Target, a DUF551 domain-containing protein from Bacteroides: MKQTVKEAAKEFAKSVIDSFERRGVPSGISDIKEMITLGFENGAEWQEKQSPWISIDEGYPEGKQPVLCSSQIYGKVVLCWDELSQTWNYPESCELYCEWNKVDCWMYIPEV

Starting design, a 94-residue minibinder: MLSPEERKELEKRRDELMDIAIDRVEKRVEEEGLDPMYMFSPIVHIAQLAYILLKRAFNGDISEEEFEEKFKEGLEEIIDEKVEEIKEELKKRS

Folding the sequences together gives this model.
Amino acid sequence: MKQTVKEAAKEFAKSVIDSFERRGVPSGISDIKEMITLGFENGAEWQEKQSPWISIDEGYPEGKQPVLCSSQIYGKVVLCWDELSQTWNYPESCELYCEWNKVDCWMYIPEV
Amino acid sequence: MLSPEERKELEKRRDELMDIAIDRVEKRVEEEGLDPMYMFSPIVHIAQLAYILLKRAFNGDISEEEFEEKFKEGLEEIIDEKVEEIKEELKKRS
Repeated sequence: MKQTVKEAAKEFAKSVIDSFERRGVPSGISDIKEMITLGFENGAEWQEKQSPWISIDEGYPEGKQPVLCSSQIYGKVVLCWDELSQTWNYPESCELYCEWNKVDCWMYIPEV
Repeated sequence: MLSPEERKELEKRRDELMDIAIDRVEKRVEEEGLDPMYMFSPIVHIAQLAYILLKRAFNGDISEEEFEEKFKEGLEEIIDEKVEEIKEELKKRS
């Protein structure tokens, strides 16, 4: 997740104003509806880009809580990150069973 | 009518006011507990307001002081209206 919502909103506002400068003042109901739709579509597009998944290239979990991990080889699995050994371990295991060496991304498990 | 230099200064002020408006929208959306994605709908309408008021100021129909006053007043009206619309839409889906 590289862009804050504020940064995205500023870019959107600038693009809208630039569009007015190029295309002129909105006239008629069809143009106004297009502008309203544009606002909702850009908000939805920004939200779609807000993946809760964090790439291992961006970082690892802080703390030992279980997190949901994704691997192309192993699918979705709940694991714990051990910062000392630099390994992904099964929850509830005191021994390090590092069978999961191809985690691509992870996400914090939402509280219910 | 404003000179080219005066128009440029007013455009700069418009951009500053838009930054303030975006901060205000973000704060309001956060206060209401809404997903940040809902910032974008009010922003399009606020940009429209800014554009319309700027053109009136260019033509001498309103002063720079009136431009800022009308923008700030319209900003709050737009935020209130669009936040309520969003909340009503979310109720329909829950």

The site was mostly helical, with hydrophobic residues flanked by charged ones and a short loop around target Val25 and Pro26. The binder laid its second helix along it, with Phe40 nestled among target Val5, Ala8, Ala9, Phe12, Gly39, Asn42, Gly43 and Trp46. From the first helix, binder Asp23 and Glu26 formed salt bridges with target Lys6. None of these binders was made or tested, so all structures and binding effects are predictions. Each trial was compared with the parent, meaning the best design up to that point.

In trial 1, the predicted outcome of p.Pro36Gly/p.Met37Leu/p.Lys55Arg was a loss, and no reliable complex emerged. Binder Pro36 had rested on target Val5 and Trp46, and Met37 on target Gly43, Ala44 and Gln47, while Lys55 had no steady partner. Flexible glycine may have loosened the start of the second helix, or branched leucine may have fitted poorly, but the effects could not be separated.

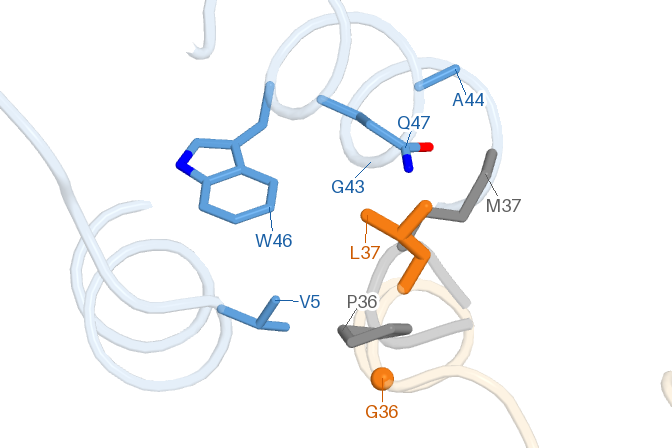
Binder p.Pro36Gly/p.Met37Leu near target Val5, Gly43, Ala44, Trp46 and Gln47, with old side chains gray, new ones orange and target residues blue. Dashes in these pictures mark polar contacts in a single prediction; a bond that most other predictions lack is treated as absent in the text.

In trial 2, the p.Glu31Lys/p.Ser41Gln/p.Ile43Val form was predicted to perform better and became the parent. Binder Ser41 had only grazed the target, whereas the longer Gln41 hydrogen-bonded to the backbone of target Ile36 and packed against that residue and target Phe40. Binder Val43 kept target Phe12 and Ala13 but let go of Ala9, and binder position 31 made no lasting contact either way. The glutamine's reach was a plausible explanation, though it was not tested alone.

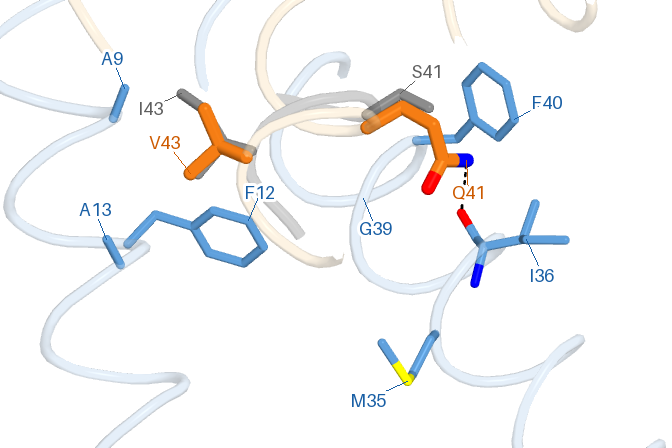
Binder p.Ser41Gln/p.Ile43Val among target Ala9, Phe12, Ala13, Ile36, Gly39 and Phe40.

In trial 3, predicted affinity after p.Gln41Lys was sharply reduced, with no dependable pose. Lysine replaced the neutral amide that had bonded to target Ile36, and probably put a charge where the hydrophobic surroundings could not compensate for it.

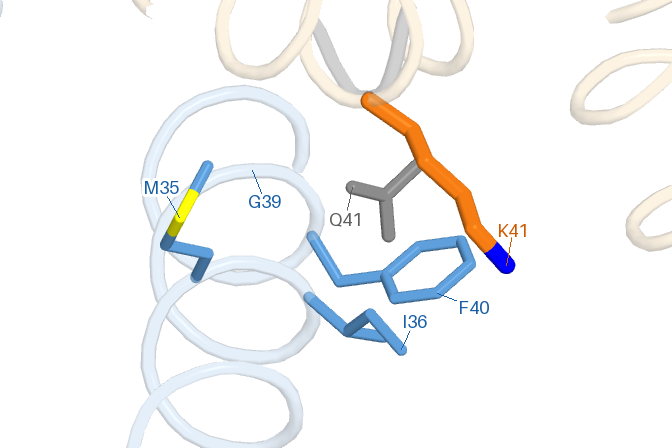
Binder p.Gln41Lys, laid onto the parent's pose, beside target Met35, Ile36, Gly39 and Phe40.

In trial 4, p.Glu26Arg was a large step backward in modelled binding, and the binder could not be placed with confidence. Binder Glu26 had paired with target Lys6, so reversing its charge likely turned attraction into repulsion.

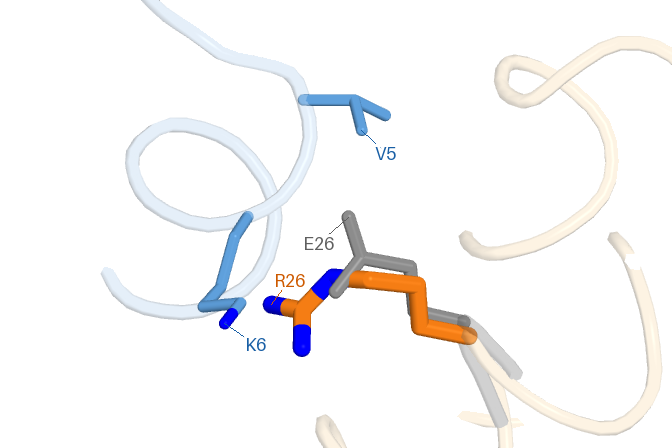
Binder p.Glu26Arg, laid onto the parent's pose, near target Val5 and Lys6.

In trial 5, p.His45Leu brought a predicted improvement and was carried forward. Binder His45 had touched target Met35, while Leu45 settled against target Ile36. An aliphatic side chain presumably suited these greasy neighbors better than a polar ring. Elsewhere, binder Tyr51 gained a hydrogen bond to the backbone of target Phe20, although binder Val43 lost target Phe12.

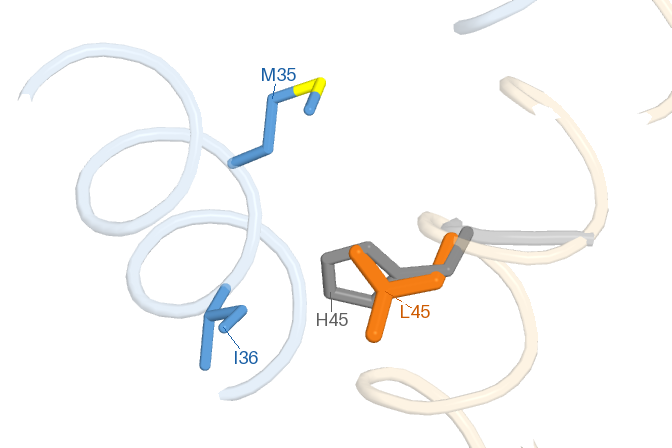
Binder p.His45Leu next to target Met35 and Ile36.

In trial 6, the p.Ala47Tyr form was computed to perform far worse than the parent and gave no trustworthy pose. Binder Ala47 had sat against target Ile17. Where a methyl group already reached the opposing helix, there was probably no room for an aromatic ring.

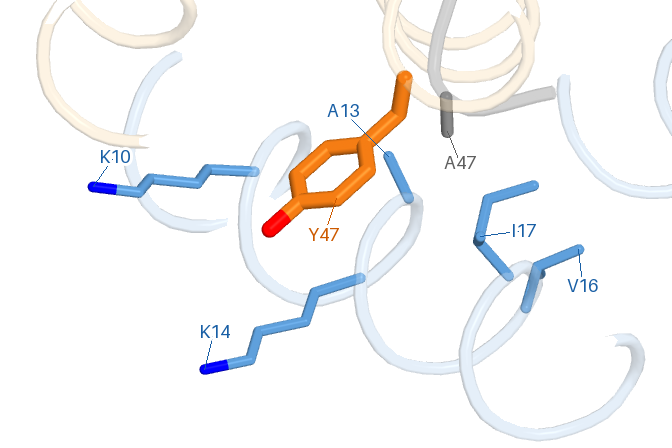
Binder p.Ala47Tyr facing target Ala13, Val16 and Ile17.

In trial 7, expected affinity after p.Met37Ser/p.Lys82Leu fell steeply, again without a convincing complex. Binder Met37 had stretched across target Phe40, Gly43, Ala44 and Gln47, a surface that a short, polar serine could hardly cover. Binder Lys82 had also touched the target, at Ile36, so either substitution could have contributed.

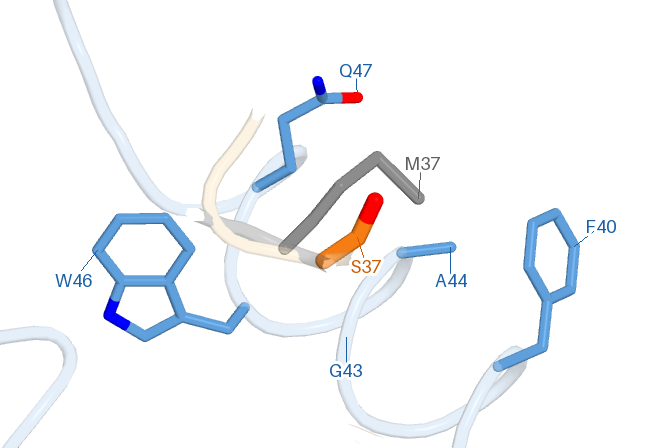
Binder p.Met37Ser, laid onto the parent's pose, by target Phe40, Gly43, Ala44 and Gln47.

In trial 8, p.Gln48Met was an improvement in predicted binding and gave the next parent. Binder Gln48 had packed against target Phe20, Val25 and Met35 and hydrogen-bonded to the backbone of target Pro26. Methionine gave up that bond and the Met35 contact, and lay against target Phe20, Val25 and Pro26. A flexible nonpolar chain was apparently worth more here than the hydrogen bond.

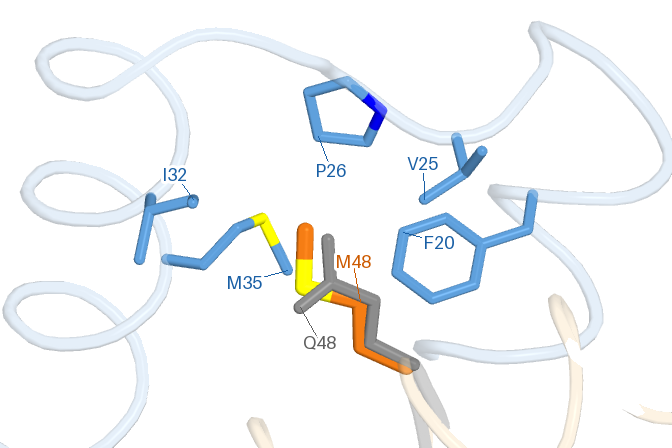
Binder p.Gln48Met among target Phe20, Val25, Pro26 and Met35.

In trial 9, the computed outcome of p.Val44Gly/p.Lys82Gln was a gain, and both substitutions were kept. Binder Val44 had packed against target Phe12, Val16 and Met35, which glycine only brushed. Binder Gln82 rested on target Ile36, where the lysine had by then been making only glancing contact. Binder Val43 also regained target Ala9 and Ala13. Glycine usually costs helix stability, but removing bulk may have let the helices sit closer. Losing the charge beside target Ile36 could equally have helped.

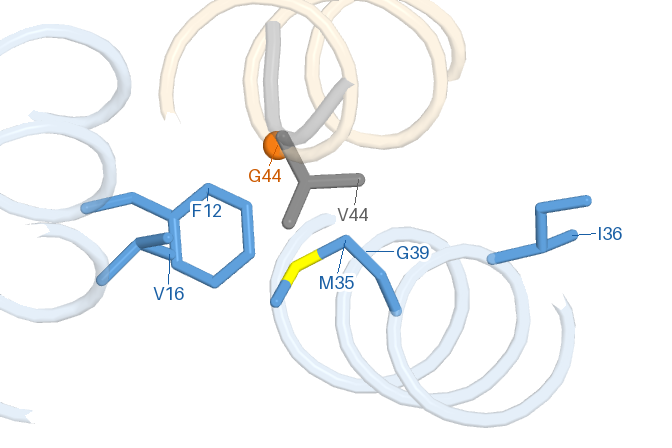
Binder p.Val44Gly opposite target Phe12, Val16 and Met35.

In trial 10, the p.Asp35Pro/p.Met48Phe form was predicted to perform worse than the parent. Proline lost the hydrogen bond from binder Asp35 to target Gln47. Binder Met48 had come to contact target Phe20, Pro26, Asp31 and Ile32, whereas phenylalanine reached only target Phe20 and Val25. Binder Leu45 also lost target Ile32 and Met35. The rigid ring may have disturbed local packing, though the proline was a suspect too.

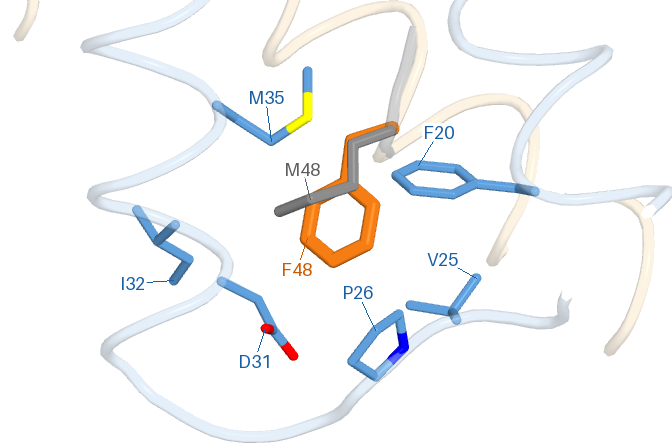
Binder p.Met48Phe with target Phe20, Val25, Pro26, Asp31 and Ile32.

In trial 11, modelled affinity after p.Met37Ala/p.Gln41Glu was reduced. Binder Ala37 kept target Gly43 and Gln47 but lost Phe40 and Ala44. Binder Glu41 touched target Gly39 and Phe40 just as glutamine had, but now carried a charge. Both thinner packing and the cost of burying a carboxylate were plausible causes.

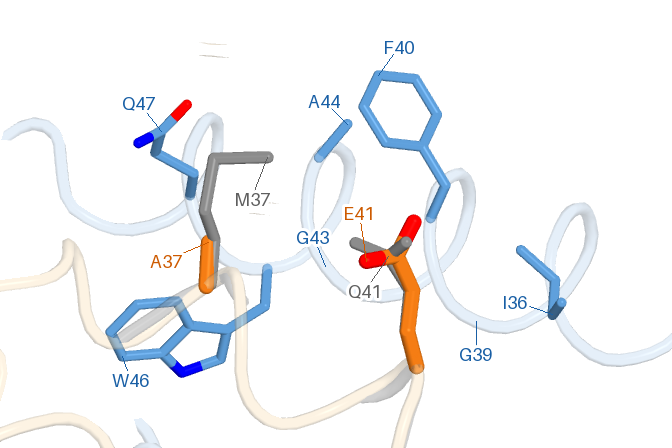
Binder p.Met37Ala/p.Gln41Glu along target Gly39, Phe40, Gly43, Ala44 and Gln47.

In trial 12, p.Met39Phe/p.Gln41Leu/p.Leu45Glu was a major predicted setback, leaving the pose unresolved. Binder Met39 had touched target Val5, Gln41 target Gly39 and Phe40, and Leu45 target Ile32, Met35 and Ile36. A glutamate in that last, hydrophobic cluster looked the most damaging, though nothing isolated it.

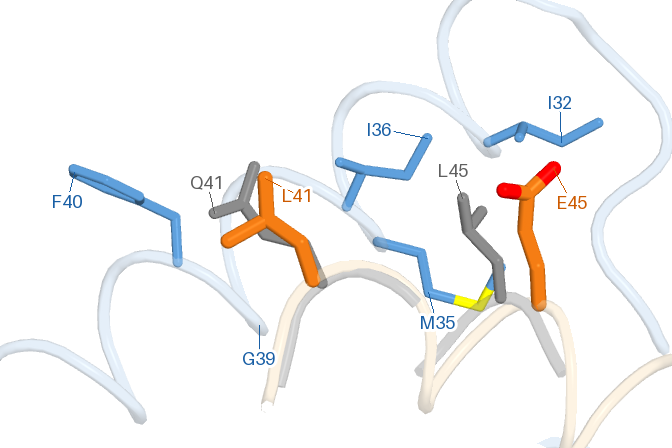
Binder p.Gln41Leu/p.Leu45Glu near target Ile32, Met35, Ile36, Gly39 and Phe40.

In trial 13, the predicted outcome of p.Ile22Ala was a heavy loss. Binder Ile22 had packed against target Ala9 and Lys10, while alanine touched target Lys6 and Lys10. Other contacts shifted, with binder Phe40 losing target Val5. Isoleucine's bulk probably helped seat both binder helices against the target.

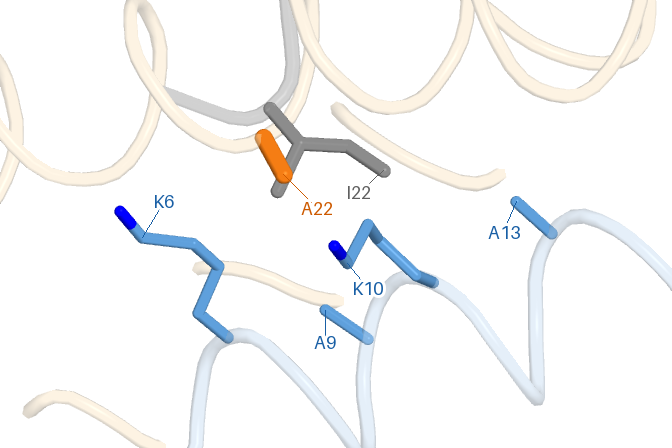
Binder p.Ile22Ala beside target Lys6, Ala9 and Lys10.

In trial 14, the p.Tyr51Met form was computed to perform on a par with the parent, which stayed in place. Binder Tyr51 had hydrogen-bonded to the backbone of target Phe20 and packed against target Phe20, Glu21, Val25 and Pro26. Methionine lay against target Ile17 and Phe20 instead, and binder Ile52 picked up target Val25. New nonpolar packing seemed to make up for the ring and its hydrogen bond.

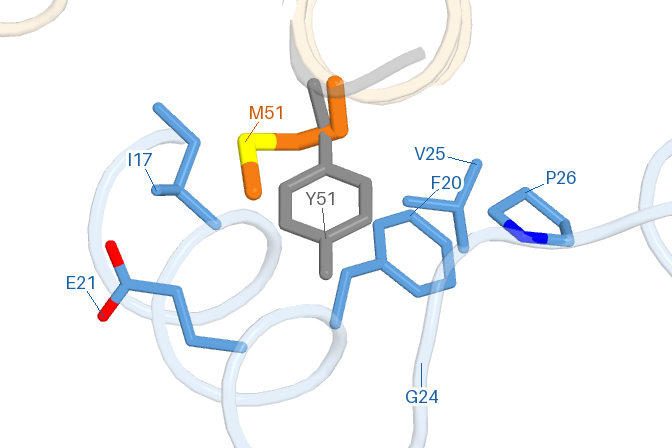
Binder p.Tyr51Met among target Ile17, Phe20, Glu21, Val25 and Pro26.

In trial 15, predicted affinity after p.Arg14Lys/p.Asp19Glu/p.Glu26Gln was essentially unchanged, and the parent was retained. Binder Lys14 packed against target Ile17 as arginine had. Binder Gln26 lost the salt bridge to target Lys6, while Glu19 formed one with target Lys10, which the shorter aspartate had scarcely reached. One ion pair may have offset the other.

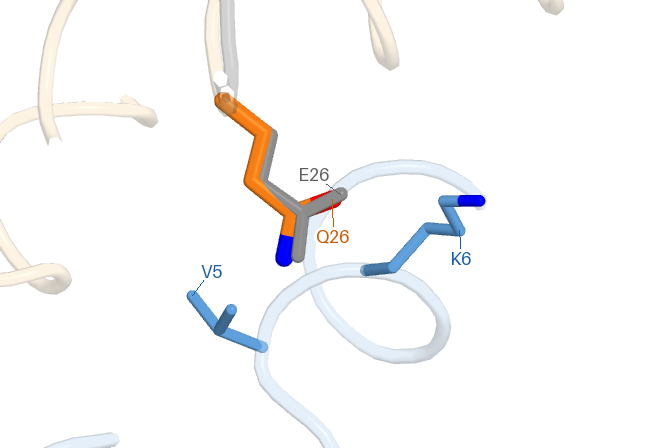
Binder p.Glu26Gln near target Val5 and Lys6.

In trial 16, p.Pro36Trp/p.Tyr51Arg was a step backward in expected binding. Binder Trp36 reached only the partners proline already had, target Val5 and Trp46. Binder Arg51 kept target Phe20 and Glu21 but lost the loop contacts and the backbone hydrogen bond, without forming a salt bridge to target Glu21. Methionine had given up the same contacts at no net cost, so arginine's charge or the loss of proline seemed the likelier cause.

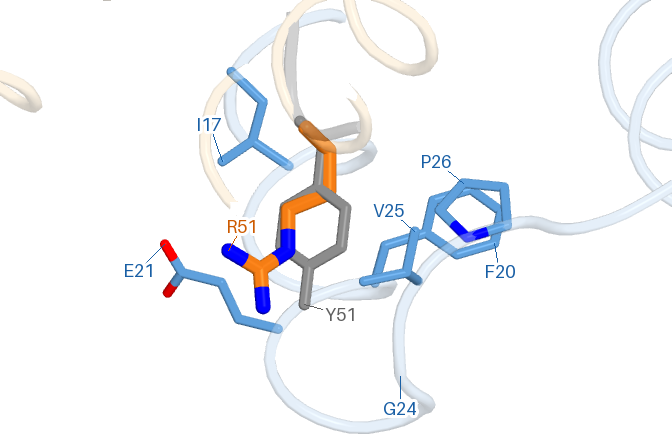
Binder p.Tyr51Arg facing target Phe20, Glu21, Val25 and Pro26.

In trial 17, p.Ile52Ala made no appreciable difference to modelled engagement of the target and was not adopted. Alanine still touched target Pro26, as binder Ile52 had, suggesting that extra bulk added little at this edge.

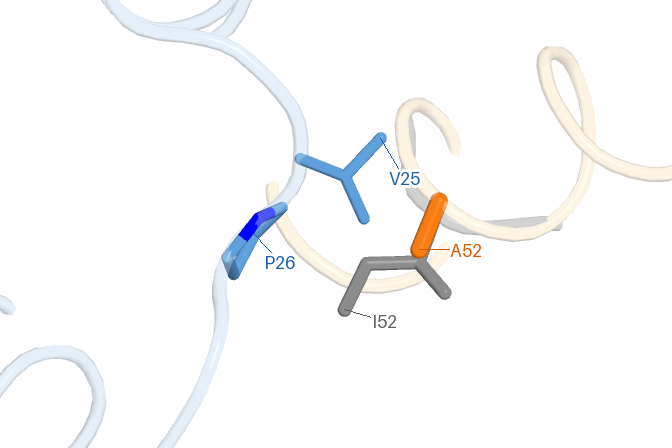
Binder p.Ile52Ala by target Val25 and Pro26.

In trial 18, the p.Ile22Leu/p.Glu26Arg form was predicted to perform worse than the parent. Binder Leu22 kept target Ala9 and Lys10, but Arg26 lost the salt bridge to target Lys6 and only skimmed target Val5. Binder Asp19 paired with that lysine instead, perhaps softening the loss, while binder Gln41 came away from target Gly39 and Phe40. The result fitted the earlier charge reversal, although leucine's share was unknown.

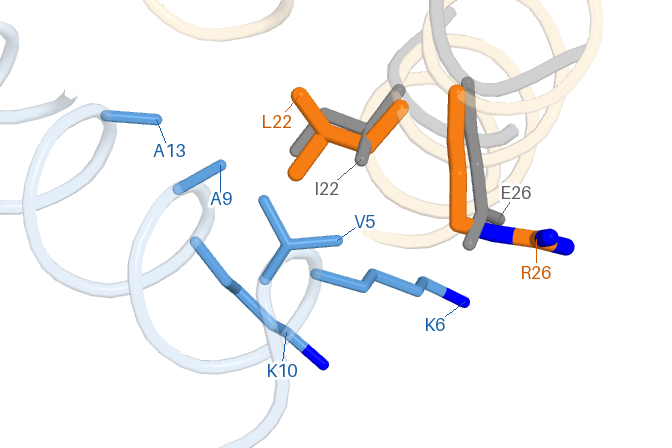
Binder p.Ile22Leu/p.Glu26Arg near target Val5, Lys6, Ala9 and Lys10.

The best design overall came from trial 9 and carried p.Glu31Lys/p.Ser41Gln/p.Ile43Val/p.Val44Gly/p.His45Leu/p.Gln48Met/p.Lys82Gln. It was predicted to bind far better than the starting design, with a confidently modelled interface.

Final design: MLSPEERKELEKRRDELMDIAIDRVEKRVEKEGLDPMYMFQPVGLIAMLAYILLKRAFNGDISEEEFEEKFKEGLEEIIDEQVEEIKEELKKRS

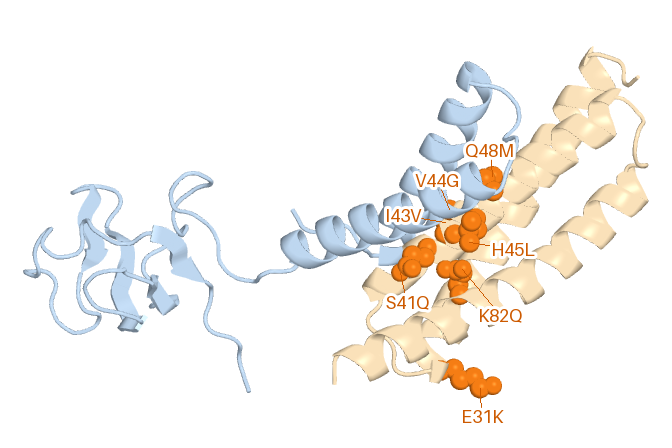
The whole final complex, with the target pale blue, the binder pale orange and side chains that differ from the start as orange spheres.

For this target, the predictions favored a closely fitted, largely nonpolar second helix. Binder Phe40 sat at its center, though it was never varied. Single substitutions supported leucine at binder position 45 against target Ile32, Met35 and Ile36, methionine at 48 beside target Phe20 and Pro26, small alanine at 47, and glutamine over lysine at 41. On the first helix, binder position 22 needed hydrophobic bulk against target Ala9 and Lys10. Combined substitutions gave weaker support for keeping binder Pro36 and Met37, and for Val43, Gly44 and Gln82. Binder position 51 accepted tyrosine or methionine, and 52 tolerated alanine.

The predictions also favored acidic binder residues facing target Lys6 and Lys10, although the exact pairing seemed negotiable. The binder changes to avoid were a positive charge at 26 or 41, a large ring at 47 and trimming 22 to alanine, and probably also a negative charge at 41 or 45 or a short side chain at 37.